Minibinder design against a conserved domain protein from Bacteroides fluxus

Target sequence: MCKNLWPEIKMDFEDSPKGILLKQIEYLNNNTQERIWGELVLTNGTDYETKKSLKNDIIPSVEDVCYKLYITARAKGNVRFLLVSVLQEPTKTYPCHLKDEINDIEYKDIENSTDFIKNLETALRSGKVTTLLANLI

Starting binder sequence: SSSSSSSEALQEFFAALIDAIDAILEQGKYTPEVEEKLERLVEIARANPDIRVSNGIELYGVDEEAKRRLKAALNEVNQ

In silico complex, binder last:
């Protein structure tokens, strides 16, 4: 049995948006026996499309970090569906912004992991995402 | 339309979407069959104005016209 070959890495990864999203991918892959799997894509702020408003617009920049969560079905490997996008500054994990790409709902200025998880749960459990998953499996 | 109809319409919409995507992936290009499936998708959305779907669907390994037509159909759904 191959043991963990990596050095011990001390970080607050589990509370970060990236860490939380990767854990959700792990749950999705395990719960569906990899019939549906997730993919986290790292990109920059220019790929984050924010909802325009008259005030308090987010201004994504090339220095910002953007994570995109896609899902794919094993039977349909040549298509992927964007579920959520996260925007954060390069040197901090919070505050961050979360966009539910399926429902076109944006949660701005998320201050901590508790709020991020609550908003992400709302996005992933939406009727549209639930229905999409049912049709992919 | 009723709330029961709304739930059934959403299921019908996603079934039609997956059906259109399957046809595109199988045929690799925009065909009359694909066109018909995309028209059905739009018809379901027109009958059910609460349906909105992100354009974050990415296809690989197919003709670019088919990708453009899927995107055009989804844009129409979101009107």
């Amino acid at each position: 049995m191959c043991k963990n070959l990596w050095p011990e890495i001390k970080m607050d990864f589990e509370d970060s948006p990236k860490g939380i999203l990767l854990k959700q991918i792990e749950y999705l892959n395990n719960n569906t026996q990899e019939r549906i799997w997730g993919e986290l894509v790292l990109t920059n702020g220019t790929d984050y499309e924010t909802k325009k408003s008259l005030k308090n617009d987010i201004i994504p920049s090339v220095e910002d970090v953007c994570y995109k969560l896609y899902i794919t079905a094993r039977a349909k490997g040549n298509v992927r569906f964007l579920l959520v996008s996260v925007l954060q500054e390069p040197t901090k994990t919070y505050p961050c912004h979360l966009k539910d790409e399926i429902n076109d709902i944006e949660y701005k200025d998320i201050e901590n992991s508790t709020d991020f998880i609550k908003n992400l749960e709302t996005a992933l459990r939406s009727g549209k995402v639930t229905t999409l998953l049912a049709n992919l499996i | 339309s009723s709330s029961s109809s709304s739930s059934e319409a959403l299921q019908e919409f996603f079934a039609a979407l997956i059906d259109a995507i399957d046809a595109i992936l199988e045929q690799g290009k925009y065909t009359p069959e694909v066109e018909e499936k995309l028209e059905r998708l739009v018809e379901i959305a027109r009958a059910n104005p609460d349906i909105r779907v992100s354009n974050g669907i990415e296809l690989y390994g197919v003709d670019e016209e088919a990708k453009r037509r899927l995107k055009a159909a989804l844009n129409e759904v979101n009107q």

All structures and binding outcomes below are computational predictions, and none has been measured.

1. The first design makes the mutations F14M and E58M in the starting binder. Phe14, in the binder's first helix, rests against target Lys128, Thr131, Leu132 and Asn135. Glu58, in its strand, hydrogen-bonds to target Tyr70 and forms a salt bridge with Arg80. The predicted effect on binding is unfavorable. Met14 no longer reaches Asn135, and Met58 keeps only a backbone hydrogen bond to Arg80. Losing either the broad ring or the negative charge could be responsible.

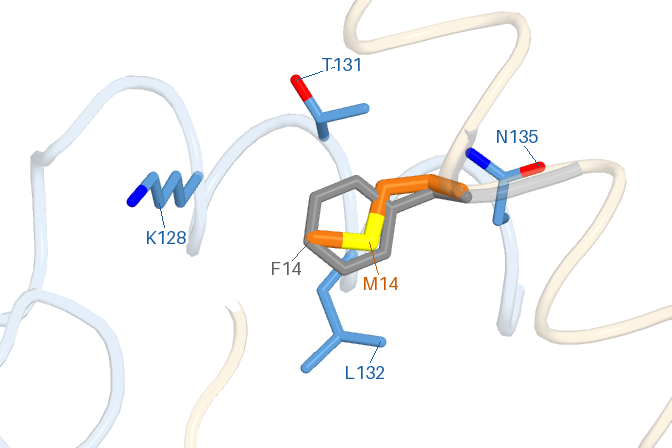
F14M beside target Lys128, Thr131, Leu132 and Asn135, with the old side chain in gray, the new one in orange and target residues in blue. Here and below, any dashes link polar atoms that lie close in one sampled model; the description keeps to bonds found in a majority of the models.

2. F14A and I21A shorten two side chains on the binder's first helix. Phe14 covers the target helix from Lys128 to Asn135, while Ile21 meets target Val79 and Phe81. When these mutations are introduced into the starting binder, predicted binding declines sharply. The model finds no reliable placement for the binder, probably because alanines leave too little hydrophobic surface to bury.

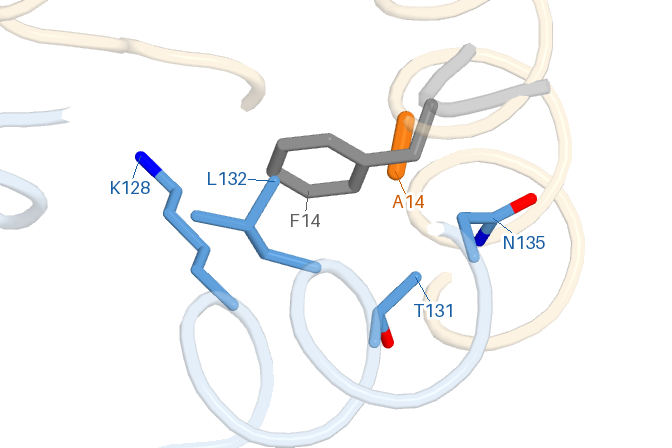
F14A with target Lys128, Thr131, Leu132 and Asn135.

3. G56T and Y60F flank the binder's strand. Gly56 makes a backbone hydrogen bond with target Leu82. Tyr60 makes one with target Asn78, lies against Asn78 and Arg80, and hydrogen-bonds to Arg80. With this pair, the binder's modelled hold on the target tightens, and both mutations carry forward into the best design so far. Thr56 keeps the backbone bond and adds side-chain contact with target Leu82 and Glu101, while binder Ser54 stops leaning on Glu101. Phe60 gives up the hydrogen bond to Arg80 but keeps the rest. The gain may come from threonine filling space that glycine leaves empty, though neither mutation is tested alone.

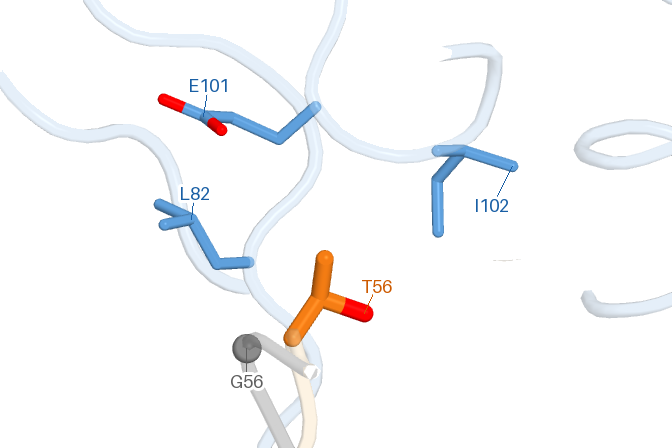
G56T with target Leu82, Glu101 and Ile102.

4. L25Q changes a helix residue that touches target Asn78 and Val79, and R52Q changes a loop residue whose backbone hydrogen-bonds to target Lys128. When they are introduced into the best design so far, predicted binding is greatly weakened. Gln25 retains Asn78 but loses Val79, plausibly because an amide is a poor partner for valine. Gln52 only grazes target Ile102 and Lys128. The binder's loop seems to shift, as its Asp50 now bonds to Lys128 and its Ser54 loses a hydrogen bond to the target's Glu101 backbone.

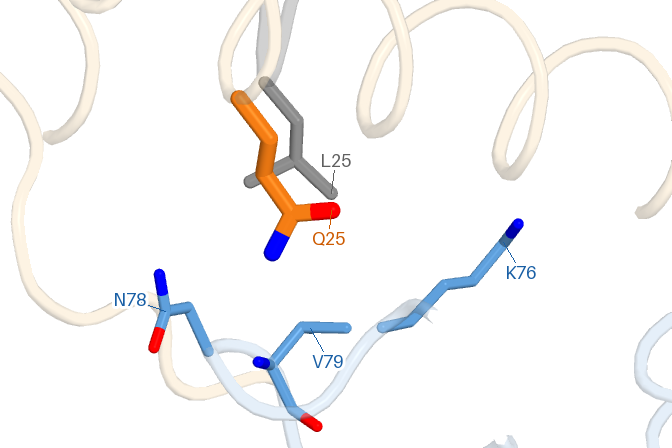
L25Q with target Lys76, Asn78 and Val79.

5. L10K and I18V both fall in the binder's first helix. Leu10 sits against target Lys128 and Thr131, and Ile18 makes only marginal contact with target Lys76, Phe81, Asn135 and Leu136. The computed effect is strongly unfavorable, and no dependable complex emerges. A lysine placed beside target Lys128 may be repelled by it, although the smaller valine could also leave a gap.

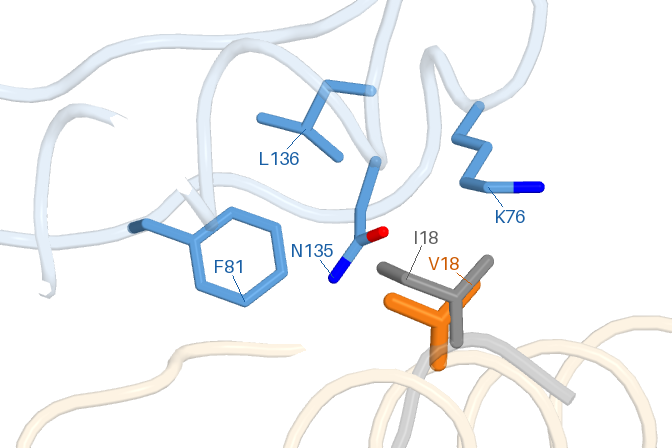
I18V with target Lys76, Phe81, Asn135 and Leu136.

6. D22E lengthens a helix residue that forms a salt bridge with target Lys76, and L59A trims a strand residue that rests on target Val79. When they enter the best design so far, predicted binding declines steeply. Glu22 preserves the salt bridge, and both it and binder Ile18 lie against Lys76. Ala59, however, hardly reaches target Asn78 or Val79, and binder Phe60 loses its packing against Asn78. Lost hydrophobic support beside the strand seems the likelier cause.

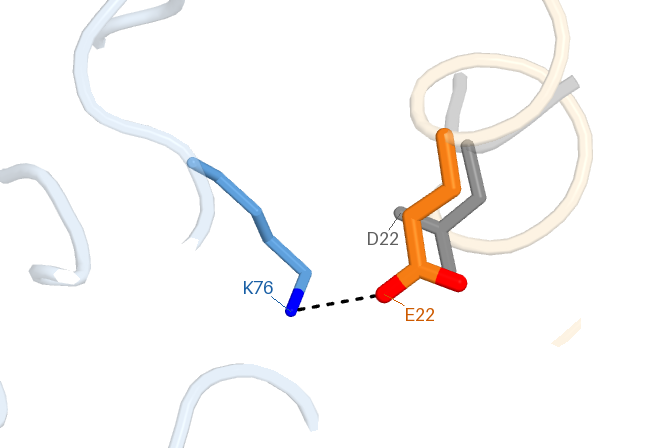
D22E with target Lys76.

7. I21L alters the helix residue that touches target Val79 and Phe81, while I51E puts an acid at a loop position that only brushes target Lys128. With these mutations, the modelled hold on the target loosens. Leu21 keeps Phe81 but loses Val79, suggesting that shape matters here even between side chains of equal size. Glu51 stays at the fringe of Lys128 and forms no salt bridge despite its opposite charge.

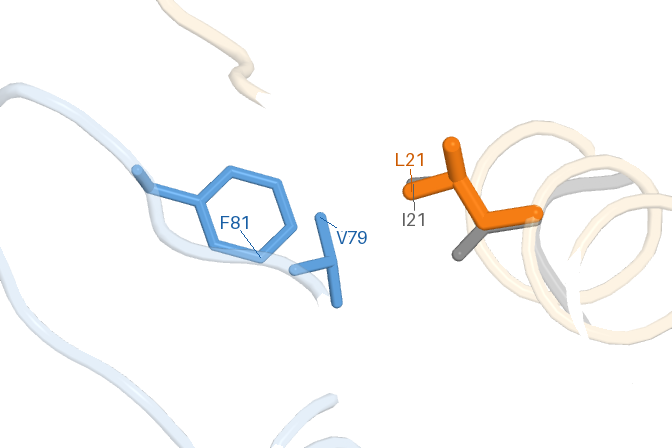
I21L with target Val79 and Phe81.

8. I51V and R52P change neighbors in the binder's loop. Ile51 skims target Lys128, and Arg52 hydrogen-bonds to it through the backbone. When the pair is introduced, predicted binding is improved, and both mutations join Thr56 and Phe60 in the best design so far. Val51 and Pro52 make the same contacts as their predecessors, so the contacts do not explain the gain. Proline may stiffen the loop in a suitable shape, something glutamine in design 4 could not do.

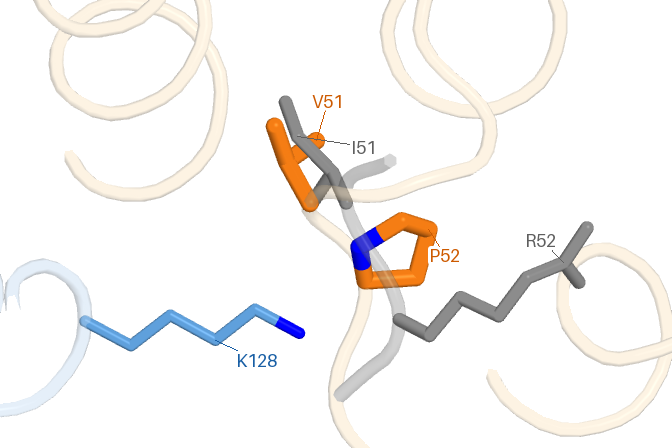
R52P and I51V with target Lys128.

9. F14L replaces the ring that spans target Lys128, Thr131, Leu132 and Asn135, and T56S removes a methyl group from the loop residue touching target Leu82 and Glu101. The predicted effect is unfavorable. Leu14 reaches only Thr131 and Leu132, Ser56 keeps Leu82 but loses Glu101, and binder Leu10 slips away from target Gly127. Both smaller side chains cover less of the target, which probably accounts for the decline.

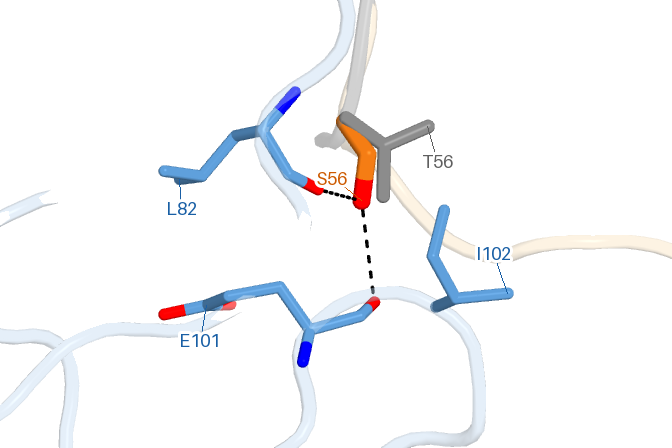
T56S with target Leu82, Glu101 and Ile102.

10. N55W and E58W add tryptophans to the binder's loop and strand. Asn55 has no consistent target contact, whereas Glu58 engages target Tyr70 and Arg80. When these are introduced into the best design so far, computed binding declines sharply. Trp55 reaches target Ile102. Trp58 keeps a hydrogen bond and contact with Tyr70 and the backbone bond to Arg80, but has no salt bridge. Binder Leu10, Leu25 and Thr56 lose target Gly127, Val79 and Glu101, respectively, so the bulky rings may also disturb the wider fit.

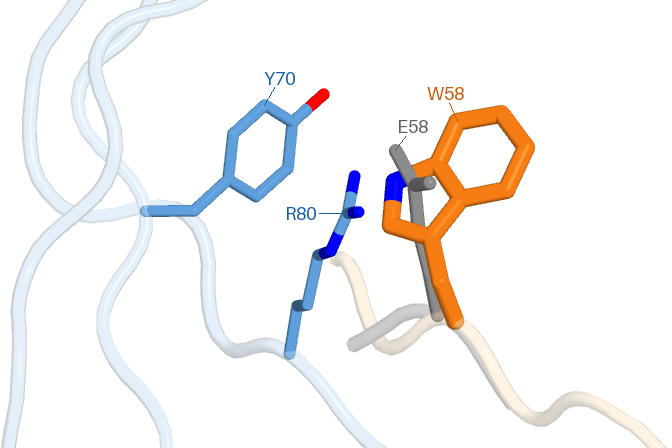
E58W with target Tyr70 and Arg80.

11. L10N changes the helix residue lying against target Gly127, Lys128 and Thr131, and N55F changes the loop asparagine that lacks a regular partner. With both, the binder's predicted hold loosens. Asn10 loses Gly127, which, together with design 5, suggests that a nonpolar side chain suits this spot. Phe55 touches target Ile102, but binder Thr56 again loses target Glu101, so the new contact may simply displace an existing one.

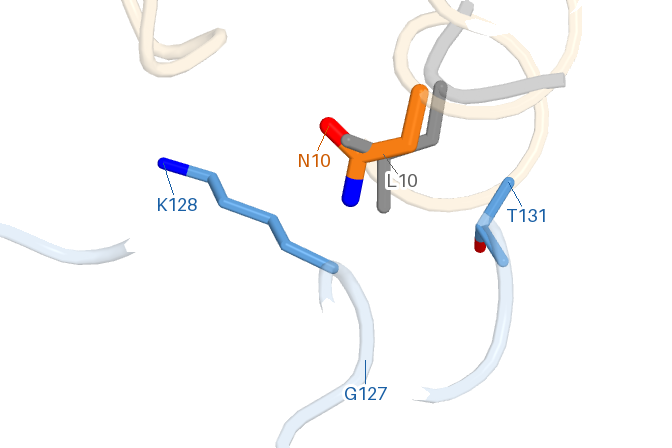
L10N with target Gly127, Lys128 and Thr131.

12. F14L is now paired with I21M. Phe14 lies along the target helix around Thr131 and Leu132, and Ile21 meets Val79 and Phe81 of the target strand. When these mutations are introduced, predicted binding is severely weakened, and the binder's position becomes uncertain. Leu14 still allows a defined complex in design 9, so additionally swapping the branched isoleucine for a flexible methionine may be more than the helix face can tolerate.

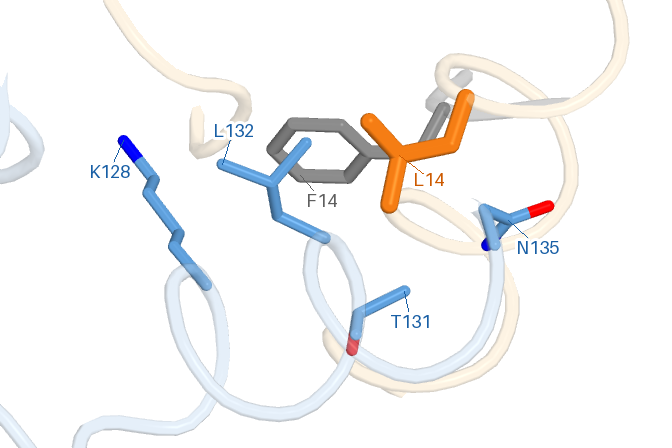
F14L laid onto the earlier design's pose, with target Lys128, Thr131, Leu132 and Asn135.

13. V51I restores the original residue at a loop position that grazes target Lys128, and L59R puts a charge in place of the strand leucine touching target Val79. The modelled effect is strongly unfavorable, with no trustworthy binding arrangement. Since Ile51 is compatible with the earlier complexes, Arg59 is the likelier cause. A long, charged side chain is costly to bury against a hydrophobic surface.

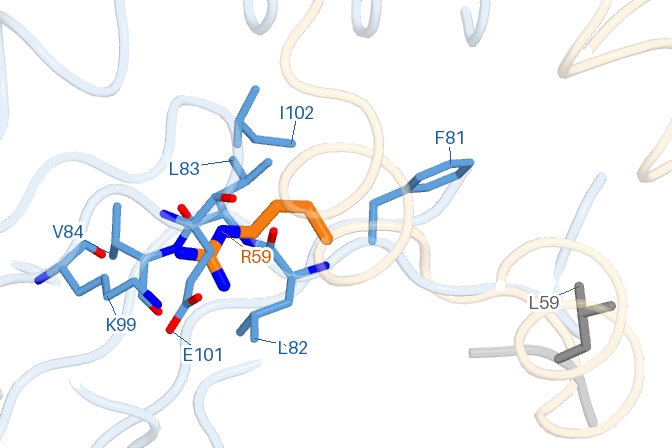
L59R laid onto the earlier design's pose, with target Phe81, Leu82, Leu83, Val84, Lys99, Glu101 and Ile102.

14. Q11R replaces a helix glutamine that hydrogen-bonds to target Asn135 in the best design so far, and L59I reshapes the leucine against target Val79. When they are introduced, predicted binding declines. Arg11 lies against target Thr131 without the hydrogen bond. Ile59 only skims target Asn78 and Val79, and binder Leu25 also loses Val79. Isoleucine branches closer to the backbone and apparently lacks leucine's reach here, though the missing hydrogen bond may matter too.

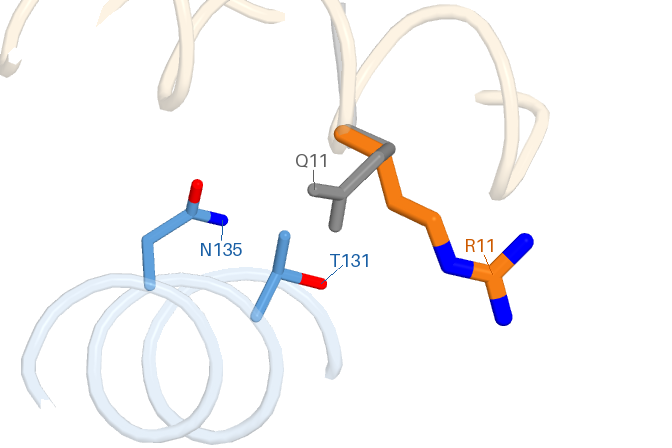
Q11R with target Thr131 and Asn135.

15. I21F enlarges the helix residue that touches target Val79 and Phe81, and E58V removes the acid that bonds to target Tyr70 and Arg80. With this pair, the computed hold on the target loosens drastically, and the model cannot place the binder with confidence. The ring may crowd a space suited to isoleucine, while valine can make neither of glutamate's polar side-chain bonds.

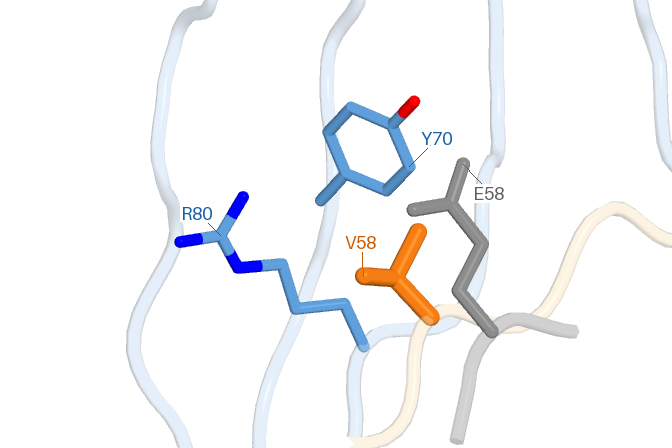
E58V with target Tyr70 and Arg80.

16. L25Y and E58F put aromatic rings in the binder's helix and strand. Leu25 touches target Asn78 and Val79, and Glu58 pairs with target Tyr70 and Arg80. When these enter the best design so far, predicted binding is greatly weakened. Tyr25 keeps leucine's contacts and adds a hydrogen bond to the Asn78 backbone, but binder Ile21 loses target Phe81. Phe58 rests on Tyr70 and retains only the backbone bond to Arg80. As with the other replacements for Glu58, nonpolar contact seems a poor substitute for the salt bridge.

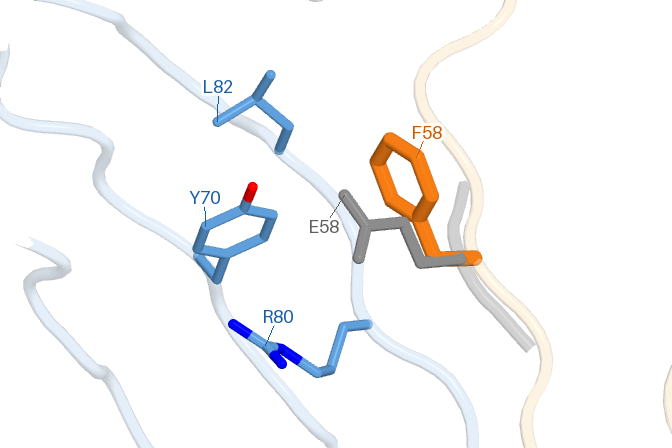
E58F with target Tyr70, Arg80 and Leu82.

17. Q11E turns the amide that hydrogen-bonds to target Asn135 into an acid, and N55V replaces the loop asparagine with no lasting target contact. The predicted effect is strongly unfavorable. Glu11 makes only glancing contact with target Thr131 and Asn135, perhaps because it cannot donate a hydrogen bond as glutamine can. Val55 reaches target Ile102, while binder Leu10 loses target Gly127 and binder Thr56 loses target Glu101. The exchange of Glu101 for Ile102 accompanies every hydrophobic residue tried at position 55.

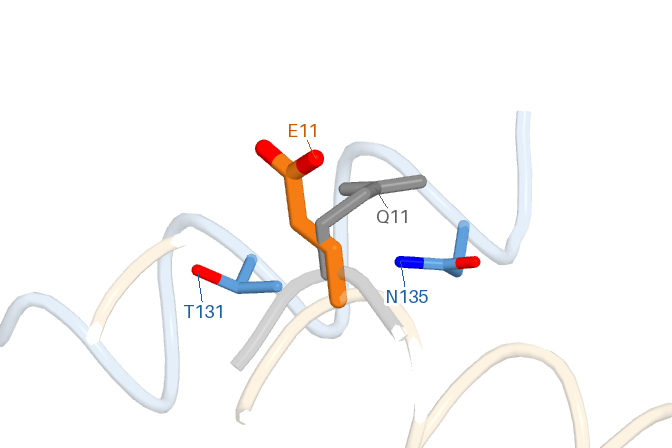
Q11E with target Thr131 and Asn135.

The best design overall is design 8, which carries I51V, R52P, G56T and Y60F. It is predicted to bind far better than the starting binder, with a confidently modelled interface.

Final binder sequence: SSSSSSSEALQEFFAALIDAIDAILEQGKYTPEVEEKLERLVEIARANPDVPVSNTIELFGVDEEAKRRLKAALNEVNQ

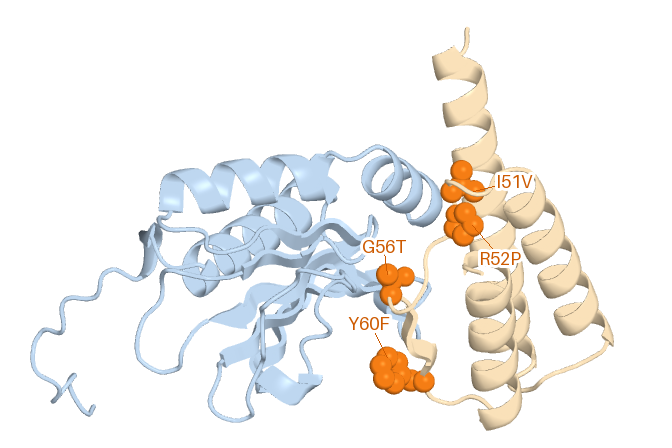
The whole final complex, with the target in pale blue, the binder in pale orange and the side chains that differ from the start as orange spheres.

The predictions favor a binder that pairs with the target's strand through backbone hydrogen bonds from positions 56, 58 and 60 to target Leu82, Arg80 and Asn78. Along this stretch they favor threonine at 56, glutamate at 58 for target Tyr70 and Arg80, and a ring at 60, where the hydroxyl appears dispensable. Binder Ile21, Leu25, Ile57 and Leu59 cover target Val79 and Phe81, and even similar hydrophobic replacements at 21 and 59 fit less well in the models.

Against the target's helix, the predictions favor leucine at binder position 10, glutamine at 11 for target Asn135, and the broad ring of phenylalanine at 14. An acid at 22 pairs with target Lys76, and a loop containing Val51 and Pro52 offers backbone hydrogen bonds to target Lys128.

The predictions argue against shrinking the hydrophobic anchors or making them polar, removing the charge at 58, and adding hydrophobic side chains at 55. Because mutations are always tested in pairs, these preferences at single positions remain inferences.